The target is Fumarase D from Shimwellia blattae.

Target sequence: MAEKYVTLSSSEKGGHMDYRNHPLFPEMCRVIGQVVLEIHEFGLAPKSLVIAGMLRTTLAGKQHQLAPETRAAMEMAITLMAPPPDEAP

Starting nanobody binder (both chains are numbered sequentially): QVQLQESGGGLVQAGGSLRLSCAASGSISSIYVLTWYRQAPGKQREWVATMSSLDGKFYASSVEGRFTLSRDNAKNTVYLQMNSLKPEDTAVYYCNLLQRRREYWGQGTQVTVSS

Predicted starting complex, target first:
Amino acid sequence: MAEKYVTLSSSEKGGHMDYRNHPLFPEMCRVIGQVVLEIHEFGLAPKSLVIAGMLRTTLAGKQHQLAPETRAAMEMAITLMAPPPDEAP
Amino acid sequence: QVQLQESGGGLVQAGGSLRLSCAASGSISSIYVLTWYRQAPGKQREWVATMSSLDGKFYASSVEGRFTLSRDNAKNTVYLQMNSLKPEDTAVYYCNLLQRRREYWGQGTQVTVSS
Repeated sequence: MAEKYVTLSSSEKGGHMDYRNHPLFPEMCRVIGQVVLEIHEFGLAPKSLVIAGMLRTTLAGKQHQLAPETRAAMEMAITLMAPPPDEAP
Repeated sequence: QVQLQESGGGLVQAGGSLRLSCAASGSISSIYVLTWYRQAPGKQREWVATMSSLDGKFYASSVEGRFTLSRDNAKNTVYLQMNSLKPEDTAVYYCNLLQRRREYWGQGTQVTVSS
């Protein structure tokens, strides 16, 4: 380990907190809320994997019909809803 | 686990150019958001630019038109081309990767722009 941890990283806990100040955060919240309501109307629980799956399906089928900011906000939502990475076999 | 390494920083005269690299190693998702931030001494960290896995590119108003994002997927590397540099661009630049409920930070690379 050749370099010391950067002071910013070492002094700030919960790296996930920084995404709340990301410029895409408001559009991401809007998109998640819209998907949650759609899932509710289907009679399903809005679990993280369901939200991510619906967003992936929308991107696969409709990305060219979406504003660029909305597409990127959906990607950001998927990054937050997907399960943590597993260790490689 | 993912590790990020920034490189390409240095000392440059105002009006000059630098290209920063953020190289990622480890398990990289097909869906991610990569963001460049910068922090000058005594100031709050400032958002600079963001690239999504579907090639969405977004810039802070202070750098738009001067900074350009690109990537090389074969090398898992995102680049920040910085042109027309100003002394106000002097800062430590950090790359940040968001994927699979995790946030990763690089160690930072110093950019110093002299007048």

All structures and outcomes here are computed predictions, and none comes from an experiment.

## Variant 1: positions 54 and 56

Replacing binder Leu54 with Gln and Gly56 with Ala, both in CDR2, gives a binder predicted to be tighter than the parent sequence (the best design so far). Gln54 gives up leucine's packing on target Leu59 but keeps its packing and backbone hydrogen bond with target Glu75. Gly56 has no steady contact, whereas Ala56 rests on target Pro68, Arg71 and Ala72. Elsewhere, binder Glu103 no longer sits near the like charge of target Asp18. The added methyl may fill a small gap, though neither replacement is tested alone. Both carry forward.

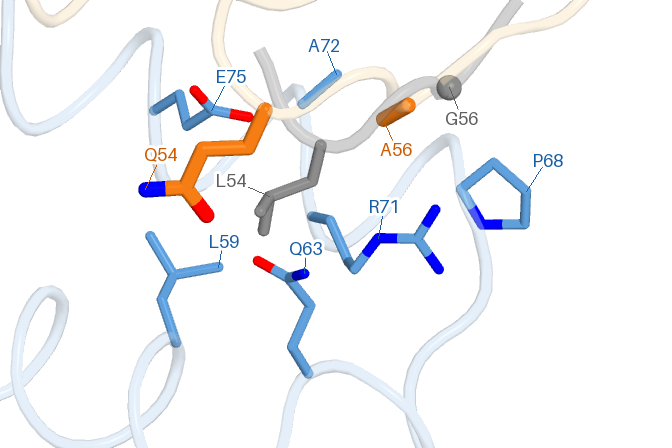
Leu54 to Gln and Gly56 to Ala near target Leu59, Pro68, Arg71, Ala72 and Glu75, with old side chains gray, new ones orange and target residues blue. These views use one predicted model apiece and draw its polar contacts as dashes; a bond that most other predictions lack is treated as absent in the text.

## Variant 2: positions 27 and 50

Together, Ser27 to Gly in CDR1 and Thr50 to Asp in CDR2 are predicted to be very detrimental to binding. In the parent, Ser27 hydrogen-bonds to the backbone of target Ala88 and Thr50 grazes target Leu24. The variant cannot be placed reliably on the target. A charge beside leucine may be costly, but so may a more flexible CDR1. The parent stays.

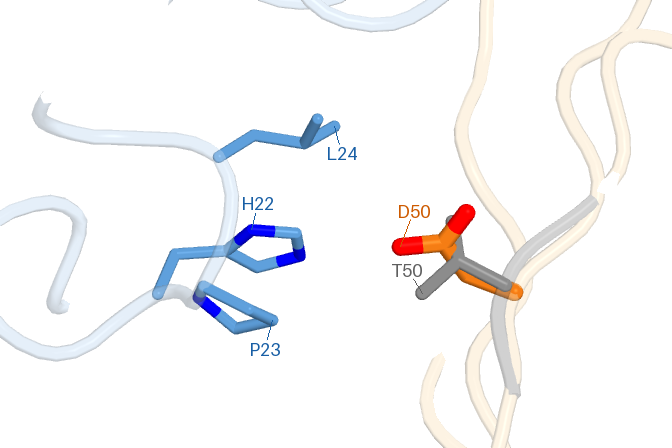
Thr50 to Asp, laid onto the parent's pose, with target His22, Pro23 and Leu24.

## Variant 3: position 52

The Ser52 to Pro variant is modelled as a much worse binder than the parent sequence. Ser52, in CDR2, packs against target Ala72 and Glu75 and hydrogen-bonds to the latter. With proline, no dependable pose emerges. Proline cannot donate a hydrogen bond and constrains the backbone, either of which could upset the loop's fit. Ser52 is retained.

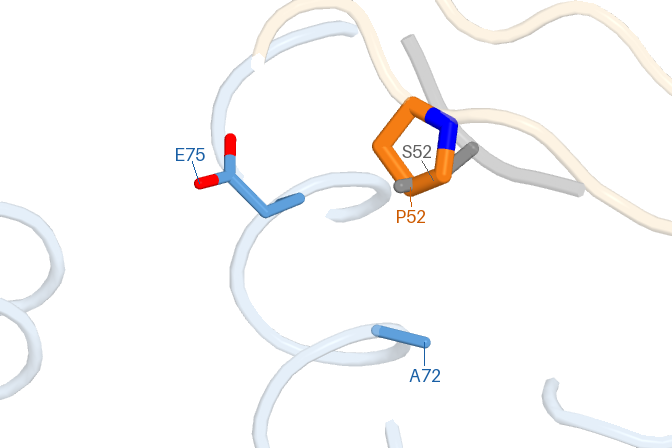
Ser52 to Pro beside target Ala72 and Glu75.

## Variant 4: position 33

With Val33 to Ala in place, computed binding is far weaker than for the parent sequence. This CDR1 valine lies against target Glu75 and Met76, and the alanine variant has no well-defined position on the target. Removing the branched side chain probably leaves a hollow over the helix. Val33 is retained.

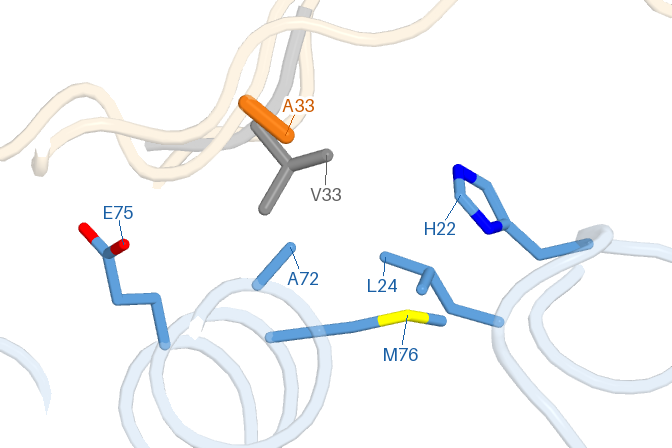
Val33 to Ala, overlaid on the parent's pose, with target Ala72, Glu75 and Met76.

## Variant 5: position 55

Asp55 to Thr, in CDR2, yields a binder expected to be looser than the parent sequence. Asp55 only brushes target Arg71, Thr55 makes no lasting contact, and neighbouring Ala56 loses its packing on target Ala72. The aspartate may help through attraction to the arginine or by shaping the turn. It stays.

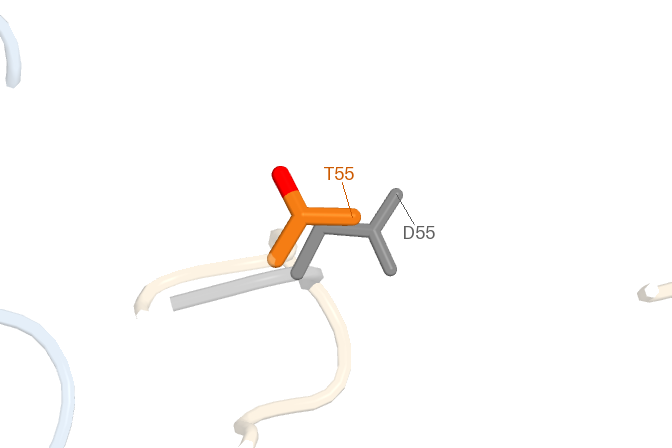
Asp55 to Thr, with no target residue close enough to be drawn.

## Variant 6: position 29

Applied to this binder, Ser29 to Thr is predicted to be detrimental to binding. Either residue at this CDR1 position makes only glancing contact with target Pro84, so the contacts do not explain the result. Ser29 stays.

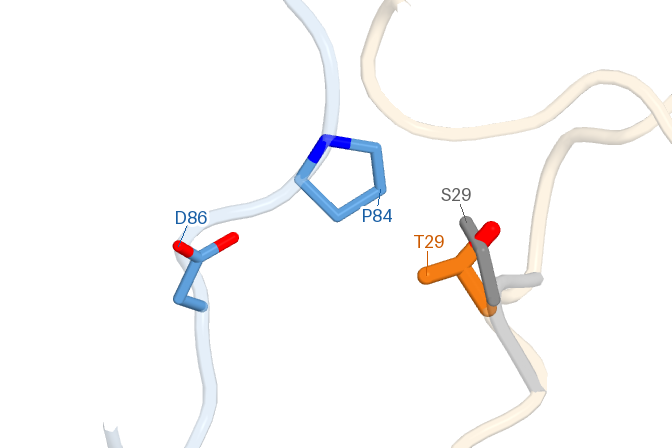
Ser29 to Thr near target Pro84 and Asp86.

## Variant 7: position 50

The Thr50 to Leu variant is modelled as a better binder than the parent sequence. Where threonine scarcely reaches target Leu24, leucine packs against it, while binder Phe58 loses its own contact with that residue. A longer aliphatic side chain plausibly suits this nonpolar spot. Leu50 joins the parent.

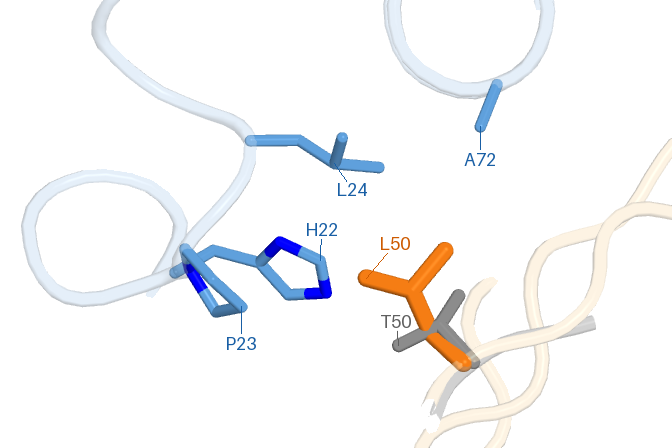
Thr50 to Leu with target His22, Pro23, Leu24 and Ala72.

## Variant 8: position 56

With Ala56 to Pro in place, predicted binding is weaker than for the parent sequence. Alanine touches target Pro68, Arg71 and Ala72, but proline keeps only Pro68. Binder Leu50 and Phe58 gain packing on target Pro23 and Pro68 respectively, while binder Ser52 loses packing on target Glu75 and binder Leu98 on target His22. The rigid ring may shift how CDR2 sits on the helix. Ala56 is retained.

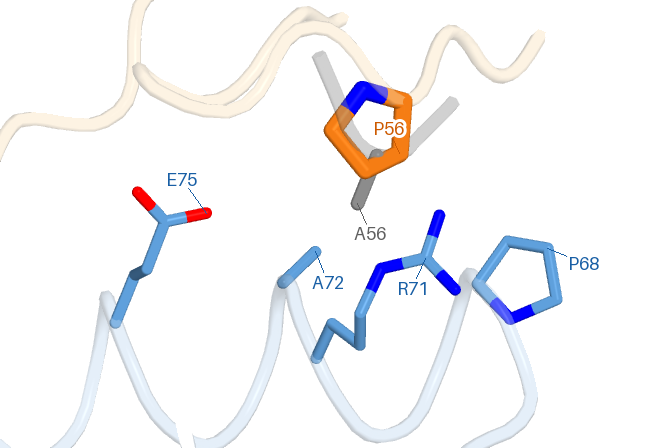
Ala56 to Pro beside target Pro68, Arg71 and Ala72.

## Variant 9: positions 50 and 52

Leu50 to Thr combined with Ser52 to Asn gives a binder expected to be far looser than the parent sequence. The parent has Leu50 on target Leu24 and Ser52 on target Ala72 and Glu75, while the variant finds no convincing pose. Earlier designs dock with Thr50, so the bulkier Asn52 is the likelier cause, although it is not isolated. Neither is kept.

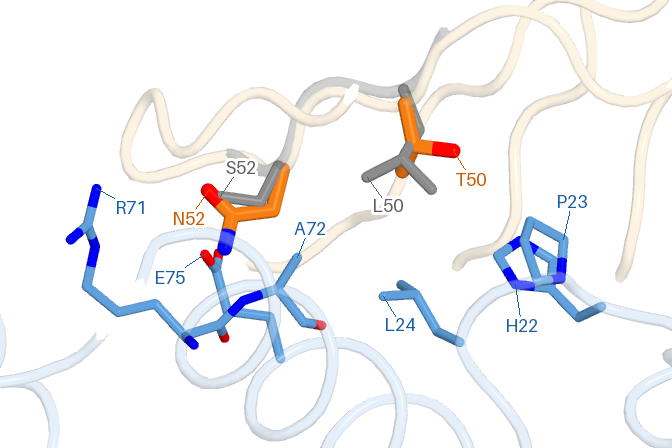
Leu50 to Thr and Ser52 to Asn, laid onto the parent's pose, with target Leu24, Ala72 and Glu75.

## Variant 10: position 54

Gln54 to Asn is predicted to be neutral for binding. The shorter amide preserves the packing and backbone hydrogen bond with target Glu75 and adds a hydrogen bond to the backbone of target Arg71, with no evident benefit. A contact made through the main chain may explain this tolerance. Gln54 stays.

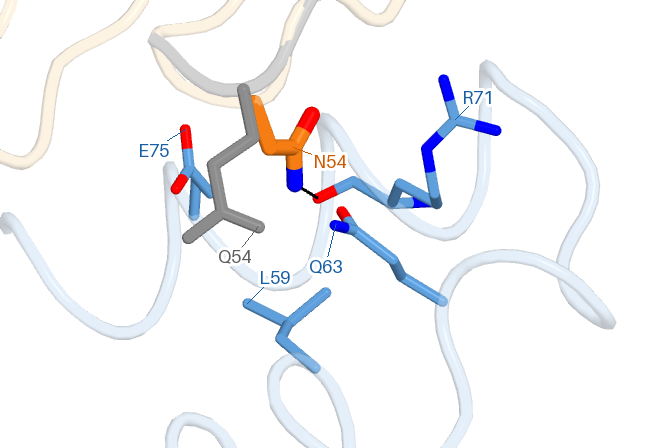
Gln54 to Asn near target Arg71 and Glu75.

## Variant 11: position 98

The Leu98 to Tyr variant, changed in CDR3, is modelled as a better binder than the parent sequence. Tyrosine keeps leucine's contacts with target Met17, His22 and Met76, reaches target Tyr19, and hydrogen-bonds to the backbone of target Asp18. Binder Arg102 gains a hydrogen bond to the backbone of target Lys13, while binder Ser52 loses packing on target Glu75. The gain may reflect a polar group suiting this site, or a resettling of CDR3, more than added bulk. Tyr98 carries forward.

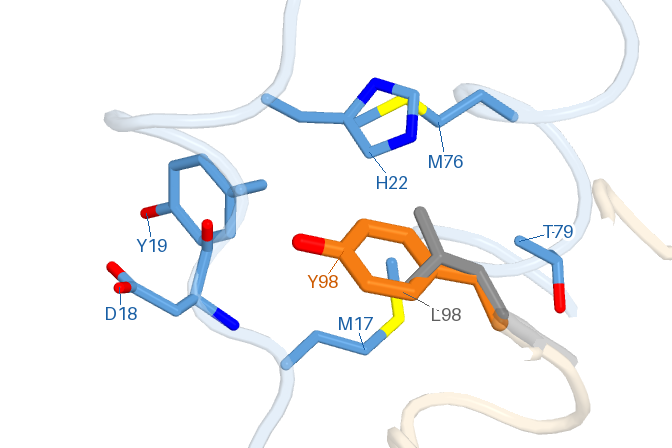
Leu98 to Tyr among target Met17, Asp18, Tyr19, His22 and Met76.

## Variant 12: position 102

With Arg102 to Ser in place, computed binding is weaker than for the parent sequence. This CDR3 arginine hydrogen-bonds to the backbone of target Lys13 and Gly14 and packs on target Gly15, whereas serine holds no stable contact. Binder Val2 and Gln3 also let go of target Glu12, and binder Glu103 loses its main-chain bond to target Gly15. Arginine's long reach seems to help secure this stretch of the target. It stays.

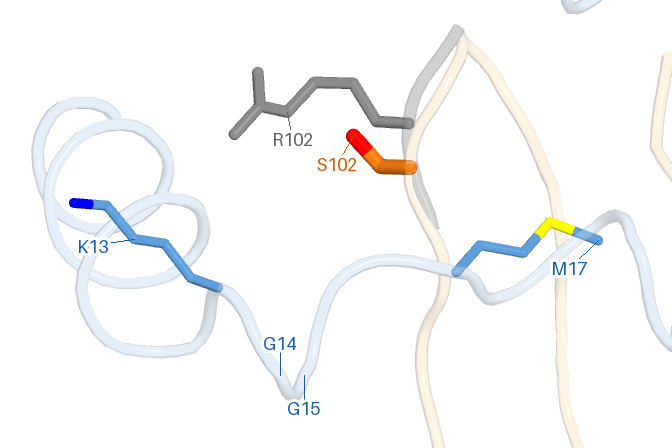
Arg102 to Ser with target Lys13, Gly14 and Gly15.

## Variant 13: position 98

Tyr98 to Ser gives a binder predicted to be on par with the parent sequence. Of tyrosine's contacts, serine keeps only target Met17. Binder Arg101 gains a main-chain hydrogen bond with that methionine, and binder Glu103 loses its bond to the backbone of target Asp18. The ring's packing thus appears dispensable, perhaps because the loop adjusts. Tyr98 remains in the parent.

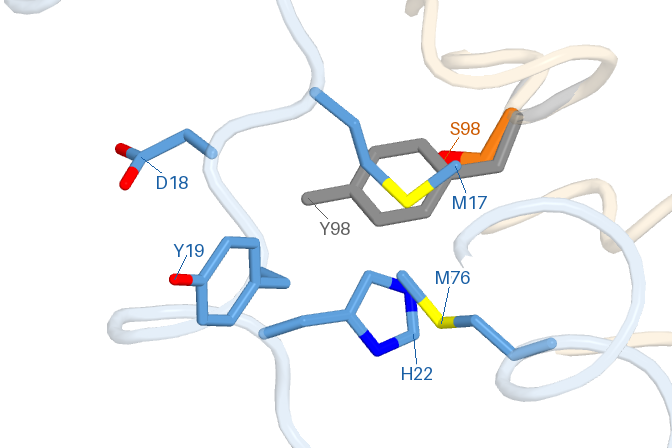
Tyr98 to Ser among target Met17, Asp18, Tyr19, His22 and Met76.

## Variant 14: positions 57 and 102

Applied together, Lys57 to Tyr in CDR2 and Arg102 to Asp are predicted to be strongly detrimental. Lys57 grazes target Pro68, and Tyr57 has no steady partner. Asp102 loses arginine's hold on target Lys13, Gly14 and Gly15 and merely brushes target Met17. Binder Val2 and Gln3 again release target Glu12, and binder Ala56 leaves target Arg71, although binder Leu50 and Tyr98 gain contacts. A carboxylate is a poor partner for backbone carbonyls, but Tyr57 may share the cost. Neither is kept.

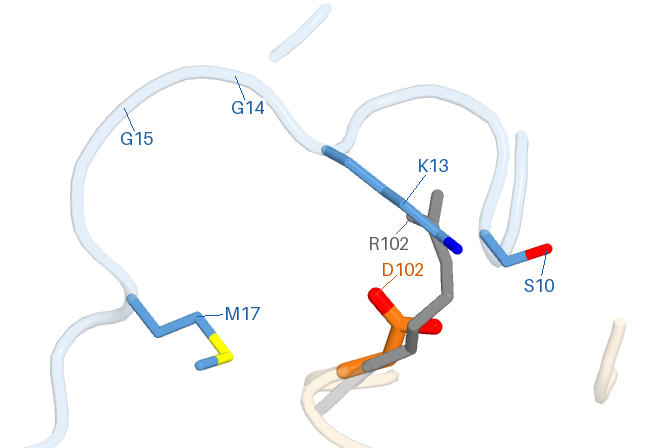
Arg102 to Asp with target Lys13, Gly14, Gly15 and Met17.

## Variant 15: positions 58 and 100

The variant with Phe58 to Leu in CDR2 and Arg100 to Asn in CDR3 is modelled as a better binder than the parent sequence. Leu58 packs on target Glu69, as phenylalanine does. Asn100 lacks arginine's backbone hydrogen bond to target Thr79, but rests on target Pro84 as well as Pro85. Binder Arg102 gains packing on target Gly14. A compact residue may sit better against the prolines, though the two replacements cannot be separated. Both carry forward.

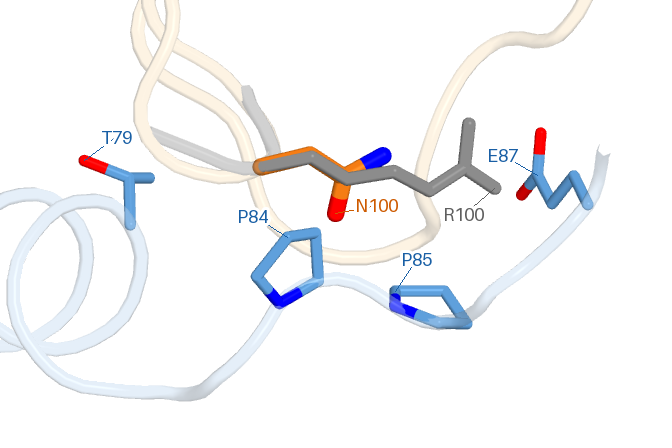
Arg100 to Asn near target Thr79, Pro84 and Pro85.

## Variant 16: positions 27 and 52

With Ser27 to Lys and Ser52 to His in place, predicted binding is far weaker than for the parent sequence. In this parent, Ser27 has no persistent contact, while Ser52 packs on target Ala72 and hydrogen-bonds to target Glu75. The variant's placement is too uncertain to read contacts from. Crowding by histidine would fit the other results at position 52, but Lys27 may contribute. Both serines stay.

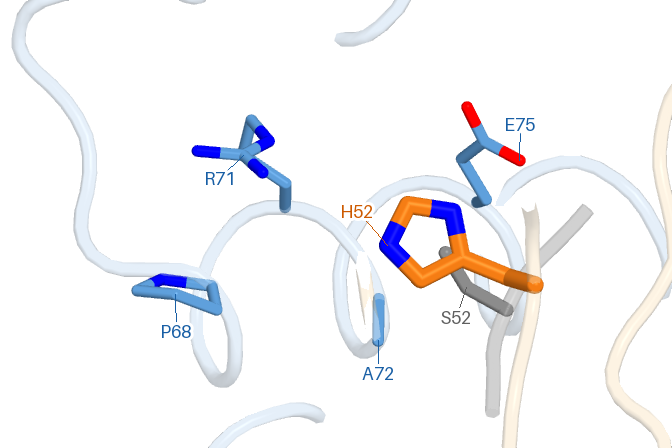
Ser52 to His beside target Arg71, Ala72 and Glu75.

## Variant 17: positions 50 and 53

Leu50 to Phe with Ser53 to Phe, both in CDR2, gives a binder expected to be much looser than the parent sequence. Phe50 extends from target Leu24 to His22, Ala72 and Met76. Phe53 packs on target Glu75, Ile78 and Thr79 and keeps the backbone bond to Glu75, but loses serine's side-chain hydrogen bond. Binder Ser52 and Leu58 gain packing, while binder Gln1, Val2 and Gln3 lose contact with target Glu12. The lost hydroxyl, or a shift forced by the rings, may outweigh the added packing. The parent stays.

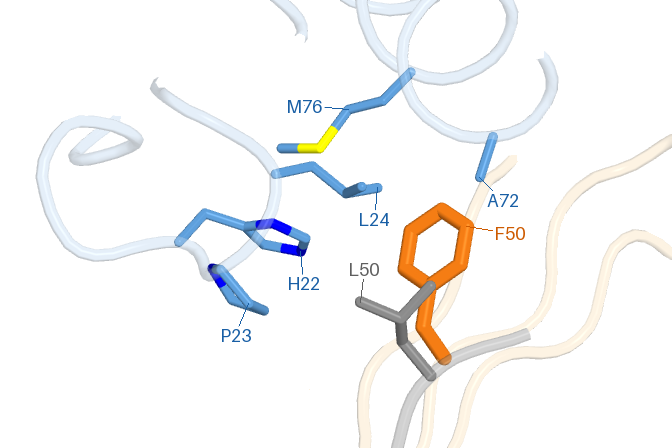
Leu50 to Phe among target His22, Leu24, Ala72 and Met76.

## Variant 18: positions 30 and 50

Ser30 to Asp in CDR1, together with Leu50 to Thr, is predicted to be neutral for binding. Ser30 has no regular partner, whereas Asp30 forms a salt bridge with target Arg56. Thr50 packs on target His22 instead of Leu24, which binder Leu58 now touches. Binder Tyr98 trades target Tyr19 for Thr79, and binder Gln1 leaves target Lys13. The salt bridge may offset the loss of leucine, but it is not tested alone. The parent stays.

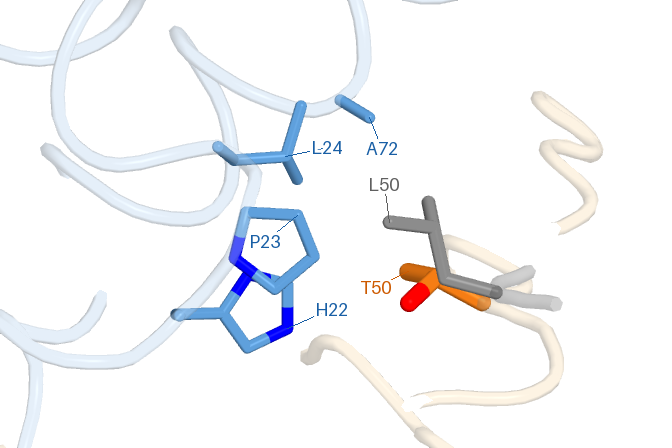
Leu50 to Thr with target His22, Pro23, Leu24 and Ala72.

## What the predictions favor

The best design is variant 15, which carries Thr50 to Leu, Leu54 to Gln, Gly56 to Ala, Phe58 to Leu, Leu98 to Tyr and Arg100 to Asn. It is predicted to bind far better than the starting nanobody, and its interface is modelled with confidence.

Final sequence: QVQLQESGGGLVQAGGSLRLSCAASGSISSIYVLTWYRQAPGKQREWVALMSSQDAKLYASSVEGRFTLSRDNAKNTVYLQMNSLKPEDTAVYYCNLYQNRREYWGQGTQVTVSS

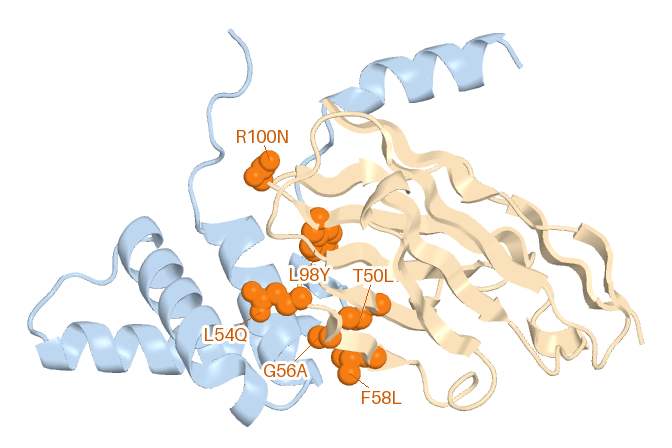
The whole final complex, with the target pale blue, the binder pale orange and the side chains that differ from the start as orange spheres.

Along the target helix bearing Ala72, Glu75 and Met76, the predictions favor a close fit from modest side chains. Binder Ser52 and Ser53 offer small hydroxyls to target Glu75, binder Val33 supplies branched nonpolar packing, and binder Ala56 lies flat against the helix. Position 54 accepts either amide. Beside target Leu24, leucine is preferred at binder position 50, with binder Thr35 and Trp47 meeting target His22 and Pro23.

Along target Glu12 to Asp18, the favored contacts are largely with the backbone, made by CDR3 and the binder's N-terminus and apparently supported by the long, positive Arg102. At binder position 98, tyrosine and serine fare alike, and tyrosine improves on leucine. Binder Leu58 on target Glu69 and binder Asn100 on target Pro84 and Pro85 are supported only as a pair.

The predictions argue against proline at binder positions 52 or 56, shrinking Val33, shortening Arg102, and threonine at 29 or 55. Larger residues at 52, aspartate at 50 or 102, and phenylalanines at 50 and 53 are also suspect, though each appears only alongside another replacement. Extra contacts alone do not ensure better predicted binding.